# A minibinder against a Saprospiraceae rhodanese-like domain

The binder covers a surface made of two loops and the neighbouring helices of a rhodanese-like domain-containing protein from a Saprospiraceae bacterium. All structures and binding outcomes here are computed predictions, and none has been measured.

Target sequence: MILSCKEQKTATAPDLQNAENAPAFNTDIDIPTAKNMIAQSPKIVLLDVRTPEEIALGKIGDAVEIDITSPDFNEKVAALDKSKEYIVYCAAGGRSAKAVHMMKELGFDKTYNLKAGYTGWAKAQ

Starting binder, 78 residues: GRRPAVELAYKLIRMLRRGASLKEVKEERDRFIRENPQYKELISEYLPDENLTIGPLLDFIYENSDFDRERYLRVQKQ

Predicted structure:
Amino acid sequence: MILSCKEQKTATAPDLQNAENAPAFNTDIDIPTAKNMIAQSPKIVLLDVRTPEEIALGKIGDAVEIDITSPDFNEKVAALDKSKEYIVYCAAGGRSAKAVHMMKELGFDKTYNLKAGYTGWAKAQ
Amino acid sequence: GRRPAVELAYKLIRMLRRGASLKEVKEERDRFIRENPQYKELISEYLPDENLTIGPLLDFIYENSDFDRERYLRVQKQ
């Protein structure tokens, strides 16, 4: 493992739902893949699931902000446009992996976890 | 399991919310490693000095446990 123990295979197309597997959604993407996706698809939505204090110190572009630790997270996410593609990120990939899983359960089909998070994004700039 | 390392992360969040200095937070993490050397690699990988802030600590909790919102809210209080 070159960069992070929690790094997963990146840029993997979403797998079909598998009834026997509880959590295995392989939607992690790395920074180069995320940059290419944003460049190719200007309509892609960045979703920042960090706390307001973290976001006050900077975010990626014009990301939509929905704090996953808030009790209204599911309600706010359910109101998002499910037809769009989402790159979901937090500081270091833990919260955003959970957010992607929850979004898939809510009917979002095109969700991707920015594995390196804002920490990796900021470092790569 | 990883529960003791998750408990450390909650403790560090509480310390930060109560105004602990970075030095105090680092000393608590390092004391935990000395008392629990089996977690040295995990903590060194995920909770280096630059990750001793609320966000990365929350990510560690989410990755290594089921999130307990009531517990998180309690450590938010001063």

One target loop carries Ile68, Thr69 and Pro71. The other runs from Cys90 to Gly93, into a helix bearing Gly94, Arg95 and Lys98. The binder meets them mainly with its fourth and fifth helices. Every edit is to the binder, and each mutant is compared with the template, the best design so far.

## Helix 4 against Arg95

With G55A+Y62R, the modelled interface deteriorates sharply, and no reliable pose emerges. In the template, binder Gly55 hydrogen-bonds through its backbone to target Arg95, while Tyr62 packs against target Ile68, Thr69, Arg95 and Lys98. A methyl group may crowd the first contact, and arginine would bring positive charge to an already basic patch.

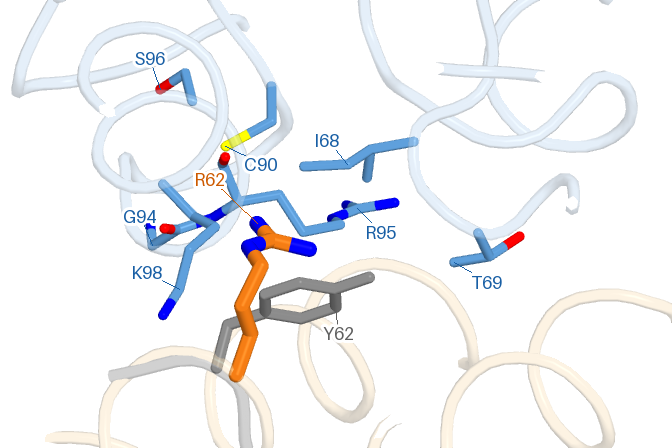
Y62R, laid onto the template's pose near target Ile68, Thr69, Arg95 and Lys98, with the old side chain gray, the new one orange and target residues blue. Only one of the repeated predictions is pictured each time, with dashes for its possible hydrogen bonds; only those that persist from model to model count as bonds in the text.

Y62H+E63Q is expected to hurt, and its placement is uncertain. Histidine offers a smaller, more polar ring to the patch that Tyr62 covers. Binder Glu63 only grazes target Gly94 and Lys115, though its charge may count too.

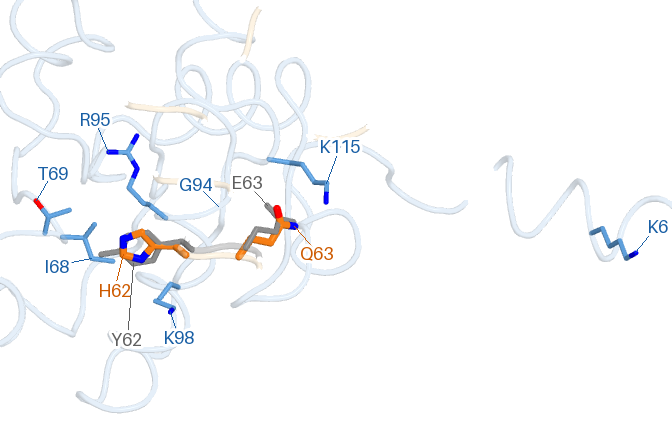
Y62H+E63Q beside target Ile68, Thr69, Gly94, Arg95, Lys98 and Lys115.

G55Y+D59W is predicted to hurt badly, leaving no dependable binding mode. Binder Asp59 forms a salt bridge with target Arg95 and hydrogen-bonds to the backbone of Ala92 and Arg95. Tryptophan cannot stand in for that carboxylate, and tyrosine adds bulk where glycine approaches closely.

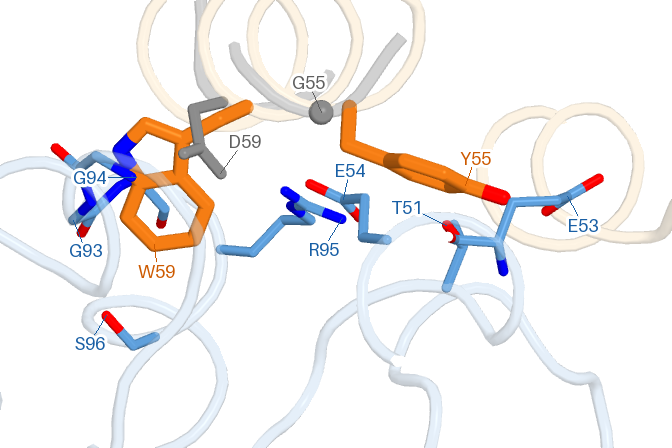
G55Y+D59W, laid onto the template's pose near target Glu53, Glu54, Ala92 and Arg95.

## The patch around Thr69 and its neighbours

For Y62F+R69Y, the modelled interface improves, and this mutant becomes the template. Binder Phe62 keeps the packing partners of tyrosine, so the hydroxyl appears dispensable. In helix 5, Tyr69 gives up arginine's hydrogen bonds to the backbone of target Ile68 and Thr69 but still rests on Pro71, a suitable partner for a ring. Binder Leu58 also gains contact with target Thr69. Either edit could supply the benefit.

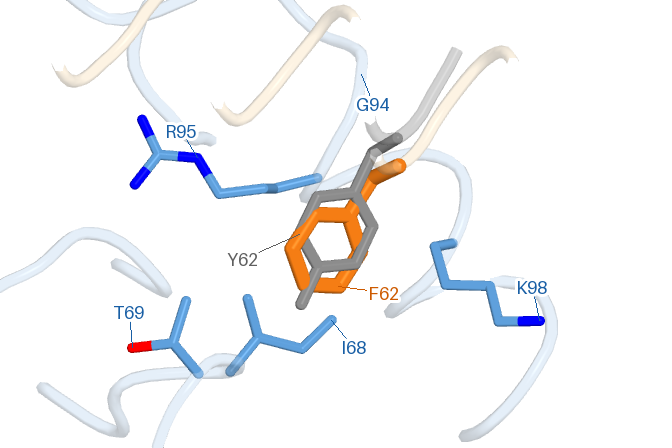
Y62F among target Ile68, Thr69, Gly94, Arg95 and Lys98.

F62Y+Y69W brings a steep deterioration in the model, which cannot settle on a pose. Tyr62 was accommodated in the starting design, so suspicion falls on Trp69, perhaps too large for the place beside target Pro71.

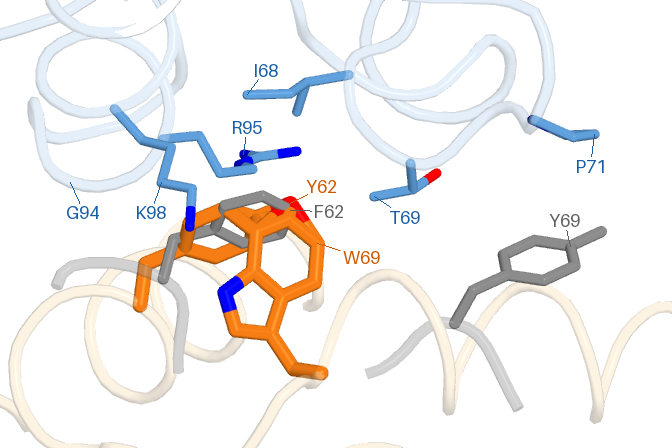
F62Y+Y69W near target Ile68, Thr69, Pro71, Arg95 and Lys98.

F62L+F67Q is also expected to hurt greatly, with no trustworthy docking. It removes both binder Phe62 and the loop residue Phe67, each of which packs on target Thr69. Smaller leucine and polar glutamine probably cover that surface less well.

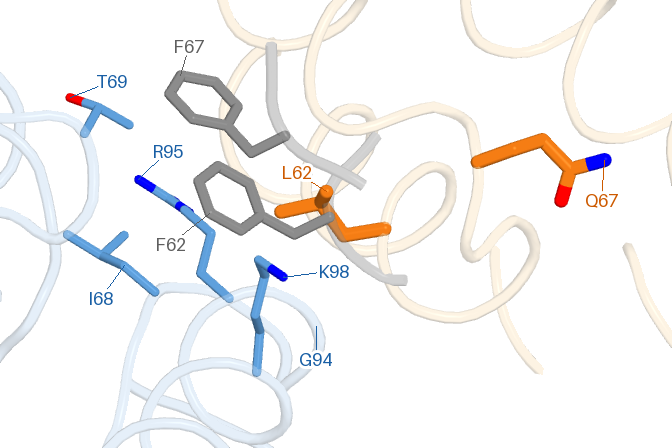
F62L+F67Q near target Ile68, Thr69, Arg95 and Lys98.

Under G55E+Y69W, the modelled interface deteriorates severely and its geometry becomes uncertain. Glutamate might pair with target Arg95, but it needs room that glycine does not, and it lands near target Glu54. Trp69 is present again, so the blame cannot be assigned.

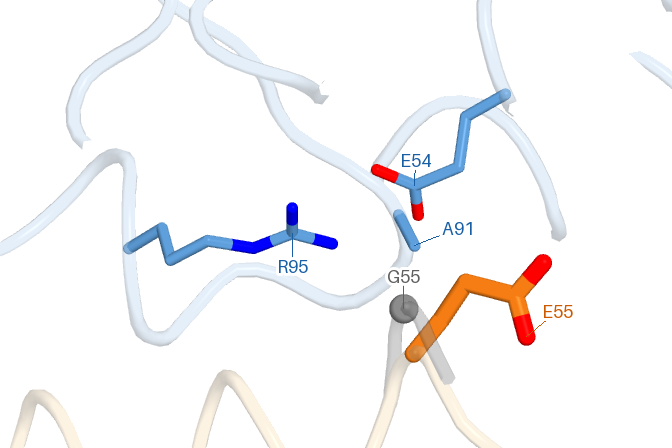
G55E beside target Glu54, Ala91 and Arg95.

The predicted cost of F62D+D66S is large, and no clear pose remains. Despite target Arg95 and Lys98 nearby, aspartate seems a poor substitute for a ring lying against their aliphatic stems and Ile68. Binder Asp66 only brushes Lys98 in the template.

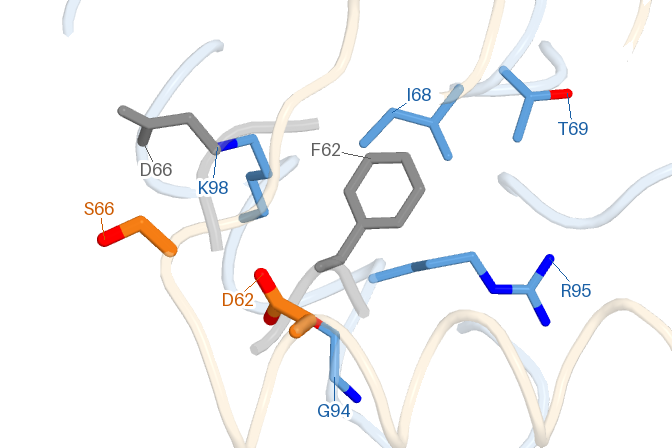
F62D+D66S near target Ile68, Thr69, Arg95 and Lys98.

## Along the Ala91 to Gly94 stretch

P56V+L57A is expected to help, and both edits enter the template. Binder Pro56 packs on target Ala91, whereas valine only skims Ala91 and Ala92. Position 57 has no lasting target contact before or after. The contacts do not explain the gain, which may reflect how helix 4 sits.

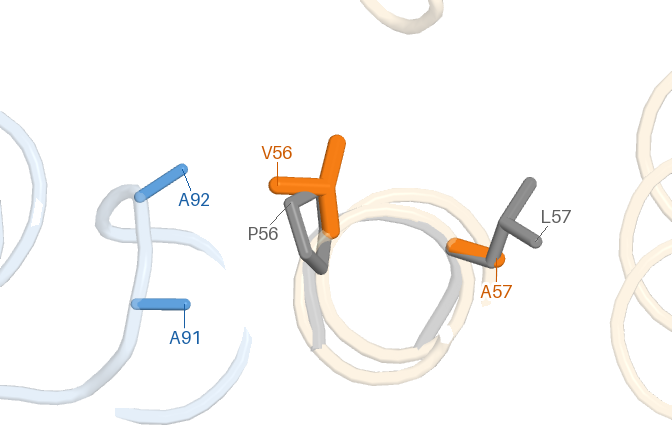
P56V+L57A beside target Ala91 and Ala92.

With D59W+F62W, the modelled interface deteriorates drastically and no convincing complex is found. In this template, binder Asp59 hydrogen-bonds to the backbone of target Ala91, Ala92, Gly93 and Arg95, besides making its salt bridge. Tryptophan forfeits that network, and a second one may overfill the site of Phe62.

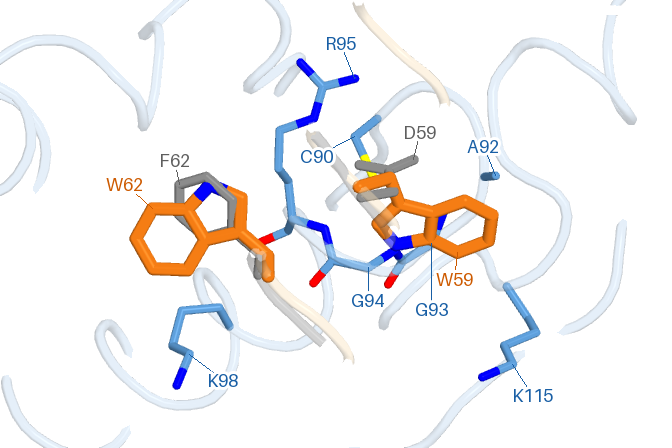
D59W+F62W, laid onto the template's pose near target Ala92, Gly93, Gly94, Arg95 and Lys98.

L58I+E63F is predicted to hurt. Binder Ile58 keeps leucine's contact with target Arg95 but loses Thr69, possibly because it branches closer to the backbone. Phe63 now packs on target Gly94, and binder Tyr69 reaches target Thr69, yet these additions bring no net gain.

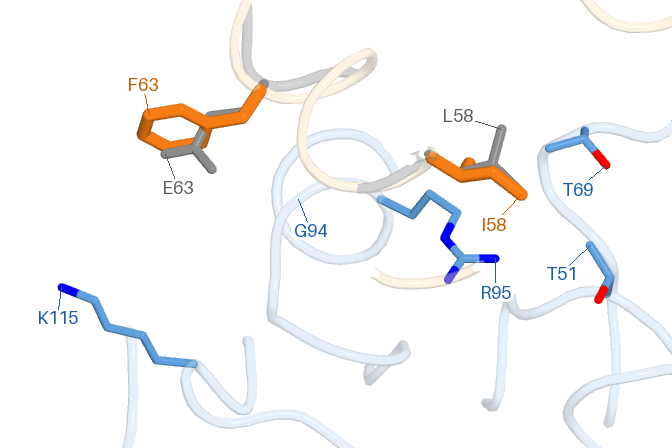
L58I+E63F near target Thr51, Thr69, Gly94, Arg95 and Lys115.

The modelled interface improves with L22K+E63L, which becomes the template. Binder Leu63 packs on target Gly94, which glutamate hardly reached, and a nonpolar side chain plausibly suits the exposed backbone there. Asp59 loses its packing on Arg95 but retains the salt bridge. Position 22, in helix 2, has no steady contact as either residue, though an indirect contribution remains possible. Phe63 also reached Gly94, so that contact alone does not guarantee a gain.

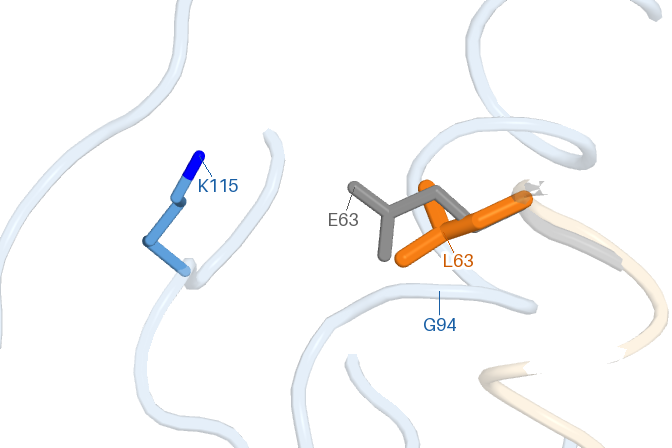
E63L beside target Gly94 and Lys115.

## The rim near Thr119

S44D+N51Y is expected to hurt. The binder's loop residue Asn51 only grazes target Thr119, while tyrosine packs on it and hydrogen-bonds to Lys123. Position 44, in helix 3, makes no steady target contact either way. The added contacts leave the decline unexplained.

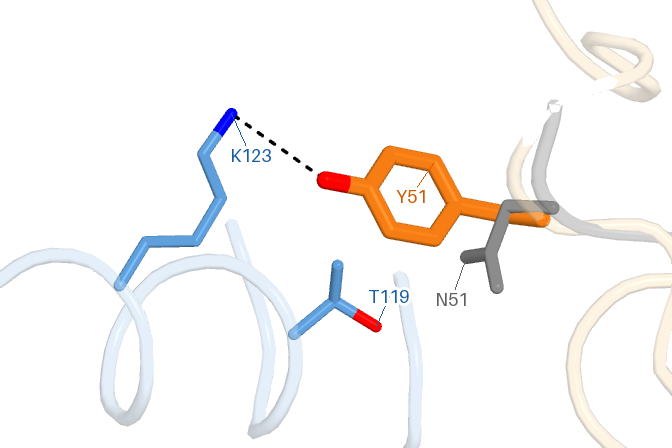
N51Y beside target Thr119 and Lys123.

## Between Thr69 and Arg95

L58F+Y72R makes the modelled interface deteriorate heavily, and the pose shifts. Binder Phe58 adds target Thr51 to leucine's partners, and binder Arg17 regains the starting design's salt bridge with target Glu53. However, Arg72 loses tyrosine's packing on target Thr69, binder Phe67 leaves that residue too, and binder Tyr69 comes off Pro71. The aromatic contacts appear to matter more than those gained.

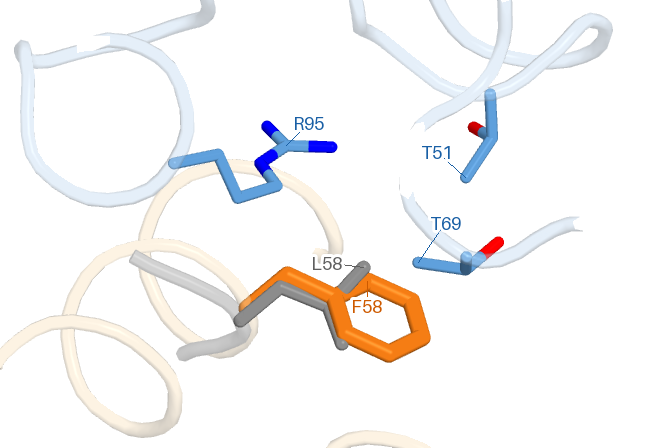
L58F among target Thr51, Thr69 and Arg95.

L58Y+D59N is expected to do major harm, with no well-defined pose. Asparagine is about the size of binder Asp59 but lacks the charge for the salt bridge to target Arg95. Tyrosine may also crowd the space Leu58 fills between target Thr69 and Arg95.

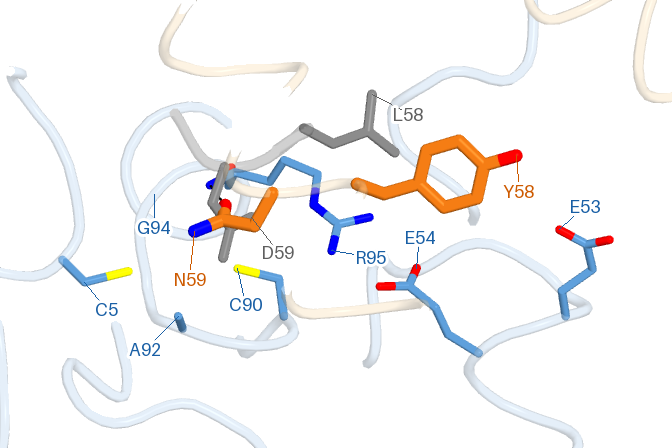
L58Y+D59N near target Glu53, Glu54, Ala92, Gly94 and Arg95.

For G55F+F67M, the predicted deterioration is again large and the binder's position unresolved. Phenylalanine may obstruct the backbone approach of binder Gly55 to target Arg95, while flexible methionine replaces the ring resting on target Thr69.

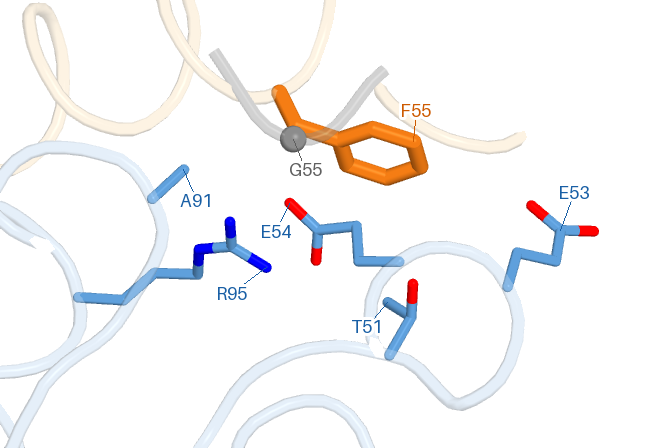
G55F near target Thr51, Glu53, Glu54, Ala91 and Arg95.

## What this surface wants

The best design carries L22K+P56V+L57A+Y62F+E63L+R69Y. Its interface is modelled with confidence and predicted to be far better than the starting one.

Final sequence: GRRPAVELAYKLIRMLRRGASKKEVKEERDRFIRENPQYKELISEYLPDENLTIGVALDFIFLNSDFDYERYLRVQKQ

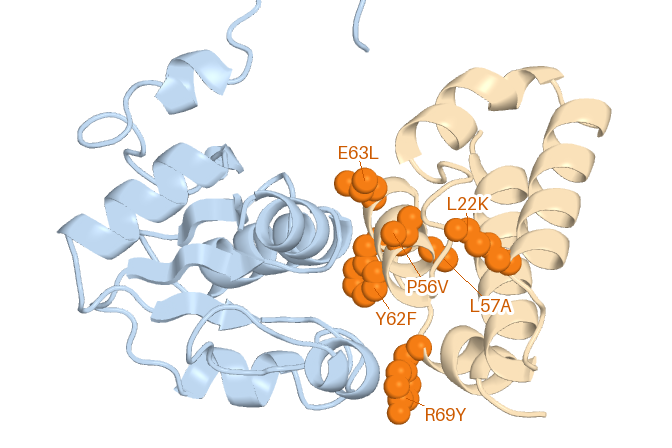
The final complex, with the target pale blue, the binder pale orange and the side chains that differ from the start as orange spheres.

Because every edit came paired with another, single-position preferences are inferences. Around target Arg95, the predictions favor binder Gly55 for a close backbone hydrogen bond, and Asp59 for the salt bridge and for hydrogen bonds to the backbone of Ala92, Gly93 and Arg95. They favor leucine at 58, spanning target Thr69 and Arg95, and accommodate leucine at 63 over Gly94.

Around the target's Ile68 to Pro71 loop, they favor aromatic packing: binder Phe62 in the centre, Phe67 and Tyr72 on Thr69, and Tyr69 on Pro71. They argue against any side chain at 55, losing the charge at 59, rings at 58, charged residues at 62, tryptophan at 62 or 69, and trading the aromatic contacts for additions at the rim.